The binder covered a surface of the Acidovorax UPF0250 protein RP29_08715 where strands, offering hydrophobic side chains and a lysine, adjoined a helix bearing aromatic and charged groups. All structures and binding outcomes described here were computed, not measured.

Target sequence: MTSSVPPSSNGLDDTTPDPRKDSLIEYPCLFPVKVMGLKTDDFFLQMAALAQRHDPFLDPASIAQRDSSSGKYISLTITITATSREHLDNFYRALTSHPLVKYAL

Starting minibinder, 69 residues: NKIEKMAKYLFKIAKILYGMGDGFSKAQIDYFIEWNGEEEGFSEKEIKEIKKLFYKEAKKEGKGLIKEQ

Modelled complex:
Amino acid sequence: MTSSVPPSSNGLDDTTPDPRKDSLIEYPCLFPVKVMGLKTDDFFLQMAALAQRHDPFLDPASIAQRDSSSGKYISLTITITATSREHLDNFYRALTSHPLVKYAL
Amino acid sequence: NKIEKMAKYLFKIAKILYGMGDGFSKAQIDYFIEWNGEEEGFSEKEIKEIKKLFYKEAKKEGKGLIKEQ
């Protein structure tokens, strides 16, 4: 391709690039993820095992659990120590691709 | 349009999960929207618009779905 171009910052102009200089919370951070799935006998254990694969120091006792109003679903709040965006993405992908998981937030 | 549909879909999920506990932080909501938007092939600009529509819906609910205003 032709040039890399562009004369964008001749000095500090009004378009000064600051793509994420100060707005991101620095890793590591505690990141709670809510996950909802079918209330089966082993849903908690499967989610705890999945979470521990991504954060080996996670204590399963820290996982909060609630039933849905209908009793058909259960939701967990899993607080992972996220060490990077990629780490959180990998965990979230594992959750959202899990066959028992209906929603994750 | 598909941006609006996506925002409403994600808001529906958040409402379902909110009924099961406390509200959500802005960081949780922003990540959730970014993840799903990227997965569905939306651009960074479109994801920002999805966020705007999501927060507009959240403000209309007035229930503290998002913990820190």

The binder's first helix laid I13, I16, L17 and M20 on the strands, joined by F24 from the following loop. Its second helix brought Y31, E34 and W35 against the target helix. Each mutant was made from, and compared with, the best design so far, called the template. Substitutions always refer to the binder.

## Mutant 1: F32->V

With F32->V applied, predicted binding was reduced. F32, in the binder's second helix, had rested on target L105. Valine kept that contact and added target Y92, while L105 lost binder I29 and gained binder I13. The small, branched side chain may have filled the space less well than the ring, and F32 was retained.

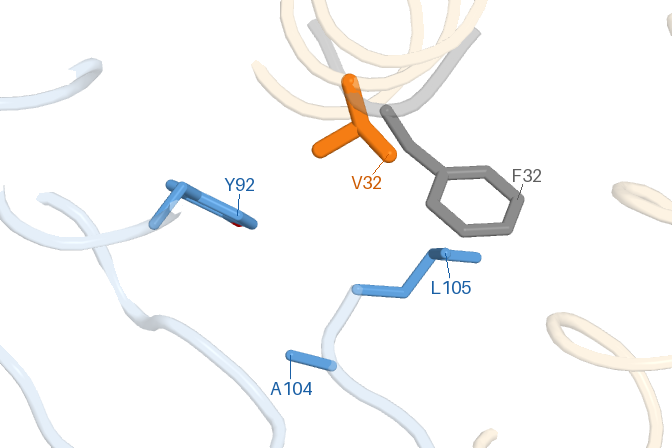
F32->V beside target Y92, A104 and L105, with the old side chain gray, the new one orange and target residues blue. These views use one predicted model apiece and draw its polar contacts as dashes; a bond that most other predictions lack is treated as absent in the text.

## Mutant 2: Y55->R/G62->A

According to the model, Y55->R/G62->A likely enhanced binding. Neither position, in the third helix and a loop respectively, made steady contact before or after, although binder M20 newly reached target D67. The contacts offered no clear explanation. This mutant became the template.

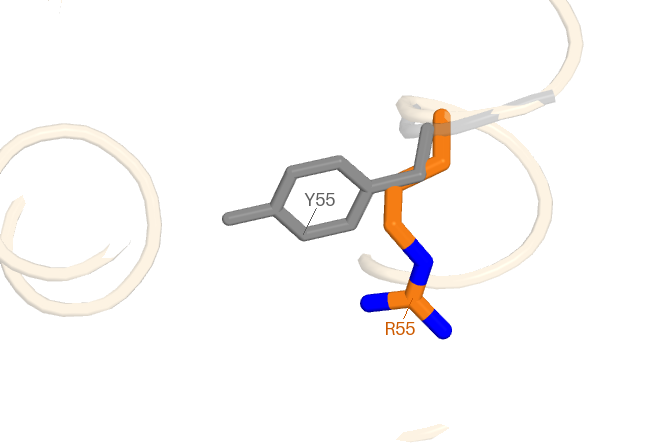
Y55->R, with no target residue near enough to draw.

## Mutant 3: I16->W/F32->L

In the I16->W/F32->L mutant, the predicted interaction was greatly weakened. Binder I16 had lain against target M36 and Y103, and binder F32 against L105; afterwards the binder could not be placed reliably. Tryptophan may have crowded the strands, or the ring at position 32 may again have been missed. Neither substitution was kept.

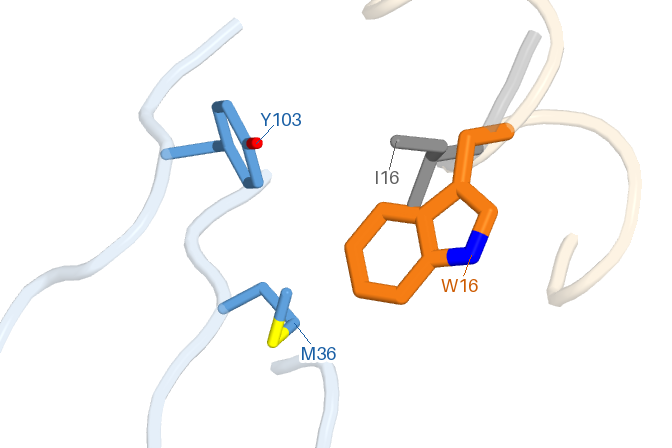
I16->W beside target M36 and Y103.

## Mutant 4: D22->I/Y31->I

As for D22->I/Y31->I, the binder ended up with far worse predicted binding, and the template stood. Binder D22, in a loop, had only grazed target K34, whereas Y31 had nestled among target F31, R85, L88 and Y92 and hydrogen-bonded to D89. No dependable complex emerged. Isoleucine lacks both ring and hydroxyl, making Y31 the likelier loss, though it was not tested alone.

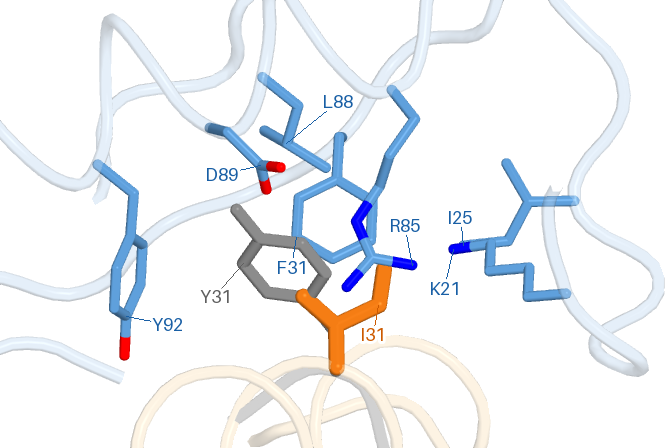
Y31->I, overlaid on the earlier pose, among target residues including F31, R85, L88, D89 and Y92.

## Mutant 5: I13->Y/W35->Q

The binder with I13->Y/W35->Q was expected to bind far less avidly than the template. Binder I13 had touched target Y103, and W35 had covered target Y92, R93 and T96. The mutant had no well-defined placement and was dropped. Loss of the broad indole surface, added bulk at position 13, or both could have been responsible.

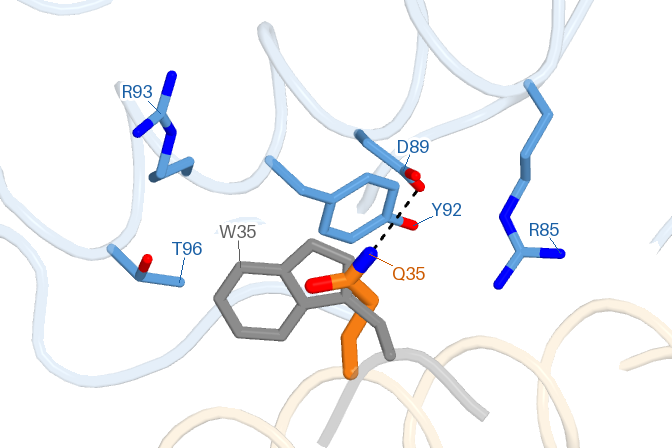
W35->Q beside target R85, D89, Y92, R93 and T96.

## Mutant 6: L17->F/E39->Q

With L17->F/E39->Q applied, computed binding was enhanced. Phenylalanine kept leucine's contacts with target K34, M36, Y103 and L105 and added V35, S75 and A104, but binder M20 lost target Y73 and binder I29 lost L105. Position 39, in the second helix, shed a negative charge and made no steady contact in either form. Both substitutions entered the template, although this comparison could not apportion the gain.

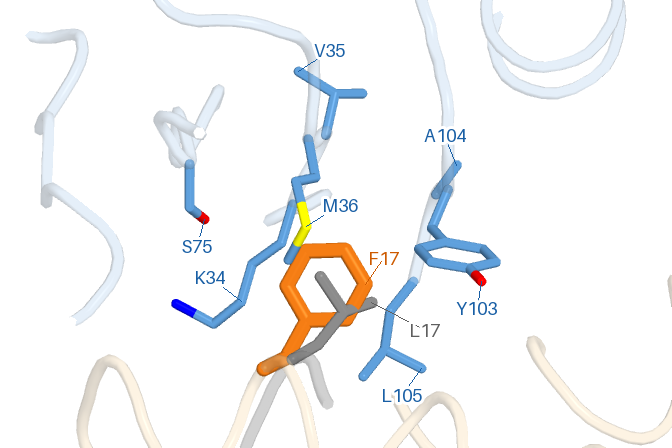
L17->F among target K34, V35, M36, S75, Y103, A104 and L105.

## Mutant 7: I13->W

The model indicated that I13->W likely diminished binding. Tryptophan kept isoleucine's contact with target Y103 and reached K102. Around it, Y103 gained binder Y9 and F32 but lost binder I16, suggesting that the large ring rearranged the packing unfavorably. I13 stayed.

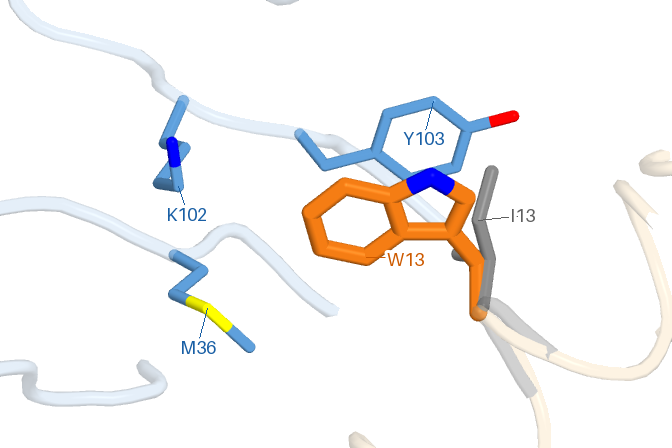
I13->W beside target M36, K102 and Y103.

## Mutant 8: F17->I/K26->L

In the F17->I/K26->L mutant, the modelled interaction was weakened. Of phenylalanine's target partners, isoleucine kept only K34, Y103 and L105, losing M36 among others. Binder K26, in the second helix, had leaned on target L24, which its replacement scarcely reached. Either loss of packing could have mattered, and the template was unchanged.

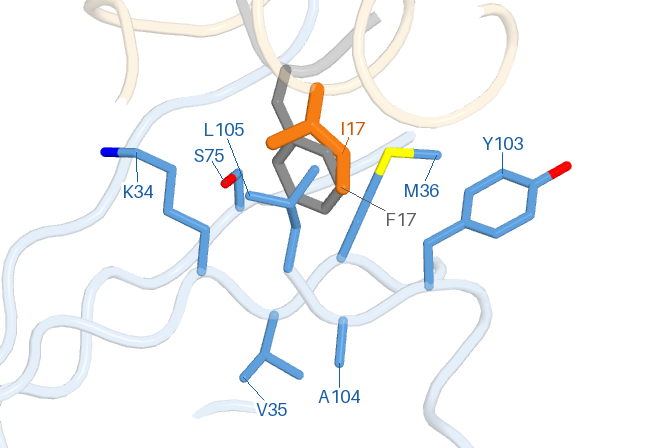
F17->I among target residues including K34, M36, Y103 and L105.

## Mutant 9: Q28->L

As for Q28->L, the binder ended up binding worse in the prediction. Q28, in its second helix, had hydrogen-bonded to the backbone of target P32. Leucine, whose side chain cannot do so, settled against target F31, K34 and L105. That packing, and new polar links from the binder's loop to target K34 and R66, apparently did not compensate. Q28 was kept.

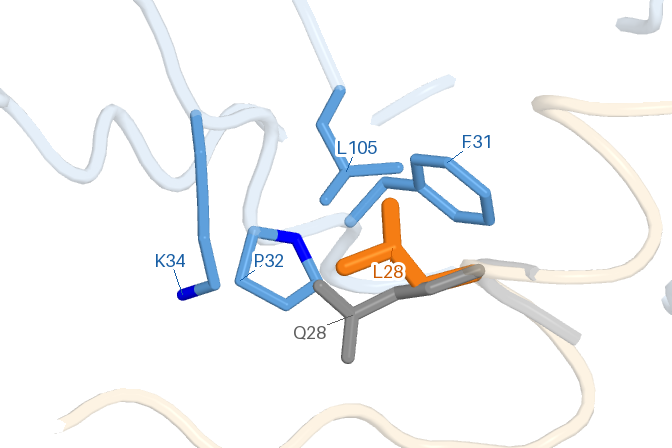
Q28->L beside target F31, P32, K34 and L105.

## Mutant 10: I13->F/E38->W

The binder with I13->F/E38->W was predicted to bind much less avidly and was set aside. Position 13 still touched target Y103. Position 38, in the second helix, traded a salt bridge with target R85 for packing against P19 and R20, and R85 also lost binder Y31 and E34. Both this disruption and another aromatic at position 13 were plausible causes.

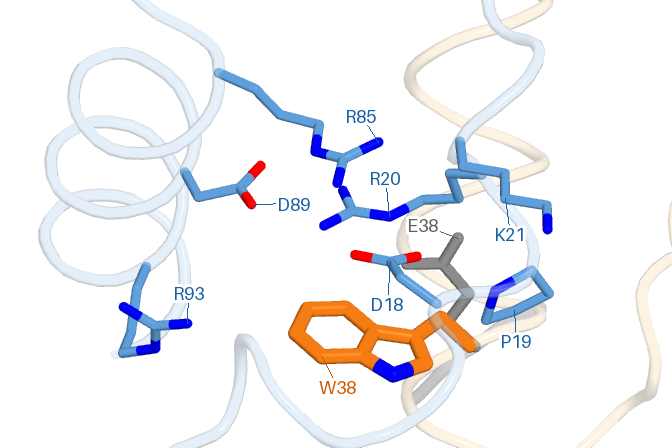
E38->W with target residues including P19, R20 and R85.

## Mutant 11: F17->L/F24->Q

With F17->L/F24->Q applied, predicted binding was sharply reduced. Leucine still met target M36, Y103, A104 and L105, but glutamine lost the hold that binder F24 had on target K34 and L105. Neither position now covered the hydrocarbon stem of K34, a possible source of the penalty. The pair was not adopted.

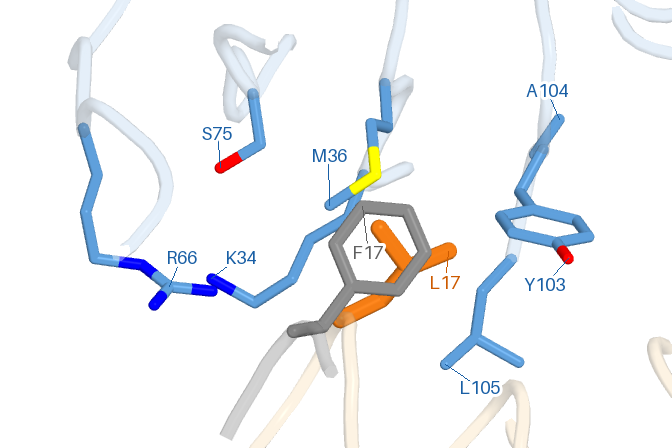
F17->L with target residues including K34, M36, Y103 and L105.

## Mutant 12: F24->R

By the model's account, F24->R likely diminished binding severely. The ring's contacts with target K34 and L105 gave way to no reliable bound arrangement. Arginine would both remove a hydrophobic cover and bring positive charge near the lysine. F24 remained.

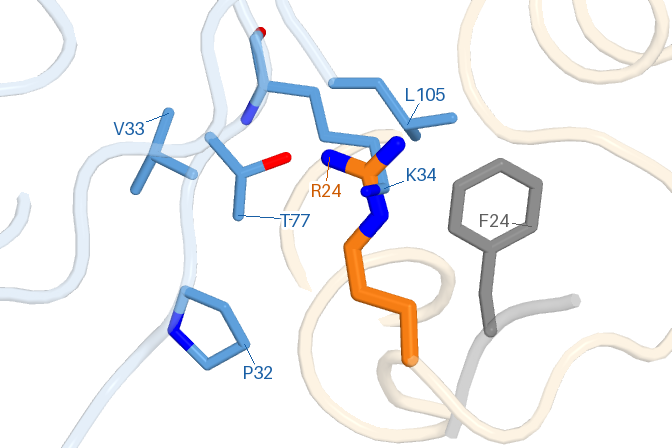
F24->R, overlaid on the earlier pose, beside target P32, V33, K34, T77 and L105.

## Mutant 13: F17->P/E44->K

In the F17->P/E44->K mutant, the computed interaction was greatly weakened. Proline kept none of phenylalanine's contacts across the strands, and binder I16 and M20 lost packing too. Position 44, in the third helix, made no steady contact either way. Proline, lacking a backbone amide hydrogen, probably distorted the first helix, though the charge reversal could have contributed. The template stood.

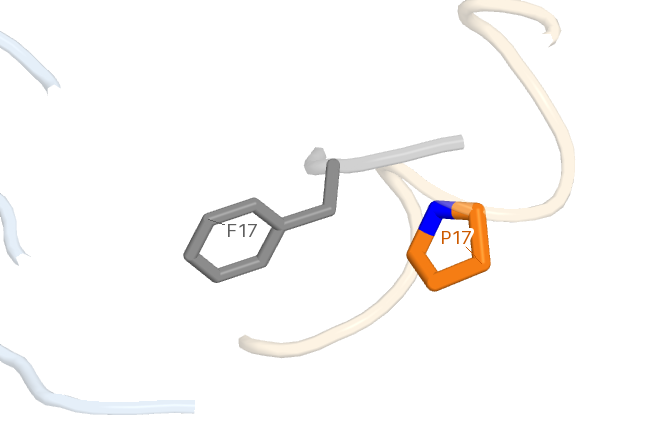
F17->P, with the old binder overlaid on the new pose and no target residue near enough to draw.

## Mutant 14: I29->Y/E38->R

As for I29->Y/E38->R, modelled binding ended up worse. Binder position 29 lost its faint contact with target L105. Arginine at 38 paired with target D22 but put a like charge near target R85, glutamate's former partner. That repulsion may have contributed, and neither substitution was kept.

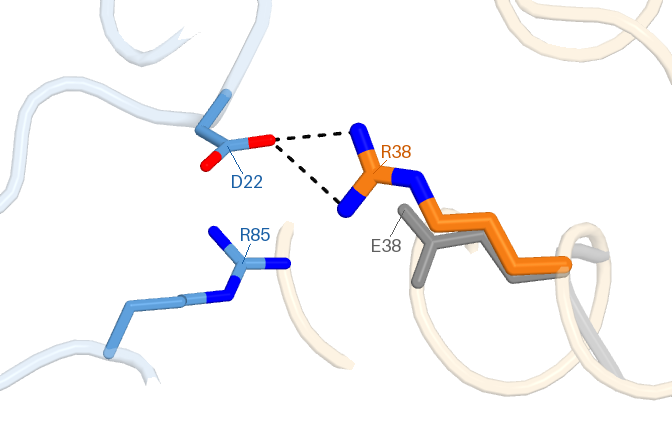
E38->R beside target D22 and R85, with the old binder overlaid on the new pose.

## Mutant 15: E38->Y

The binder with E38->Y was expected to bind about as avidly as the template, which stayed in place. Tyrosine gave up the salt bridge to target R85 and merely brushed R20, so this bridge seemed dispensable.

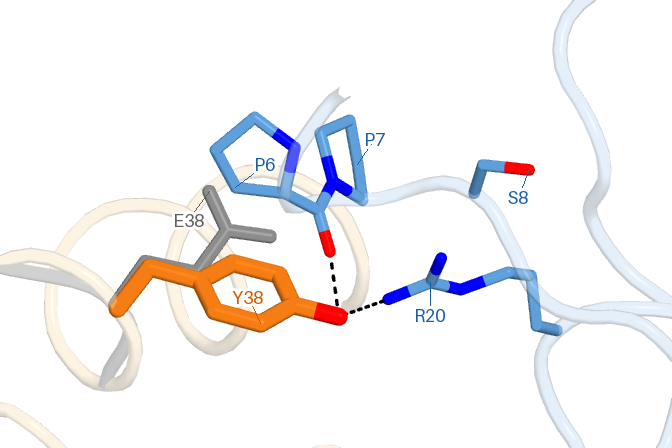
E38->Y beside target P6, P7, S8 and R20, with the old binder overlaid on the new pose.

## Mutant 16: F17->L

With F17->L applied, predicted binding was enhanced, and this mutant became the template. Leucine held target K34, M36, Y103 and L105 while giving up V35, S75 and A104; binder M20 regained target Y73, and binder I29 regained L105. The smaller side chain apparently let its neighbors seat better. By implication, E39->Q had carried the gain in mutant 6, and F24->Q the loss in mutant 11.

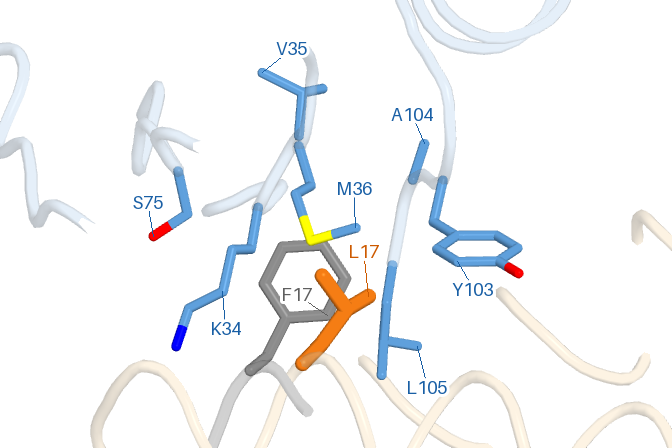
F17->L among target K34, V35, M36, S75, Y103, A104 and L105.

## Mutant 17: F24->H

The model suggested that F24->H greatly diminished binding. Phenylalanine had covered target K34 and L105, but with histidine the binder's placement became uncertain. A smaller, more polar ring seemed insufficient, pointing to a need for hydrophobic surface. F24 was retained.

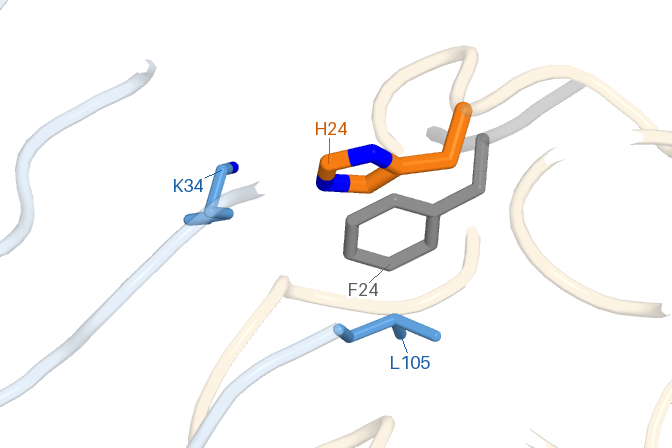
F24->H, overlaid on the earlier pose, beside target K34 and L105.

## Mutant 18: M20->Q/K63->P

In the M20->Q/K63->P mutant, the predicted interaction was roughly preserved. Binder M20 had spanned target M36, S68, Y73, I74 and S75, whereas glutamine only skimmed R66. Loop position 63 made no steady contact in either form. Binder L17 gained a backbone hydrogen bond to target K34 and contact with A104, perhaps in compensation. The template was unchanged.

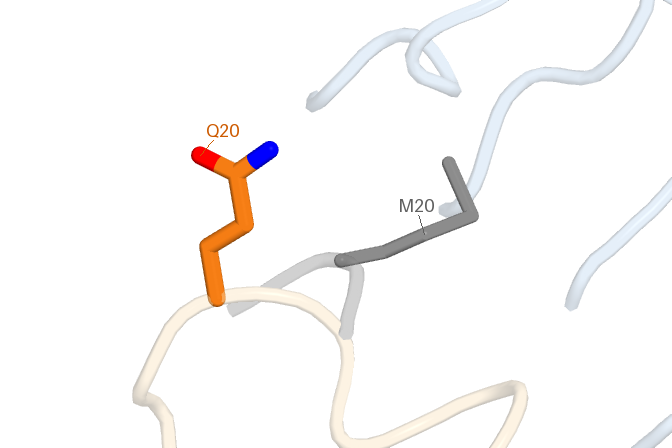
M20->Q, with the old binder overlaid on the new pose and no target residue near enough to draw.

## What the surface favored

The best design was mutant 16: NKIEKMAKYLFKIAKILYGMGDGFSKAQIDYFIEWNGEQEGFSEKEIKEIKKLFRKEAKKEAKGLIKEQ

It carried E39->Q/Y55->R/G62->A and was predicted to bind far better than the start, through a confidently modelled interface. None of these residues touched the target steadily, so their benefit was presumably indirect, perhaps through charge or conformation.

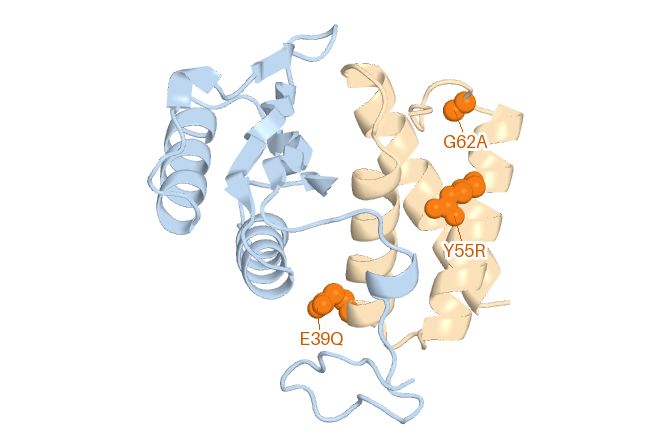
The final complex, with the target pale blue, the binder pale orange and side chains differing from the start as orange spheres.

On the target's strands, the predictions favored hydrophobic side chains of fitting size: binder F24 over target K34 and L105, leucine at 17, isoleucine at 13 and phenylalanine at 32, with binder Q28 hydrogen-bonding to the backbone of target P32. They also supported keeping binder I16 on the strands and Y31 and W35 on the target helix, though only through paired substitutions. Binder E34 and E38 bridged to target R85, but position 38 tolerated tyrosine, and M20 also appeared replaceable. The predictions disfavored polar residues at binder position 24, aromatic bulk at 13 and, less certainly, tryptophan at 16, proline at 17 and positive charge beside target R85. Additional contacts alone did not signal better predicted binding.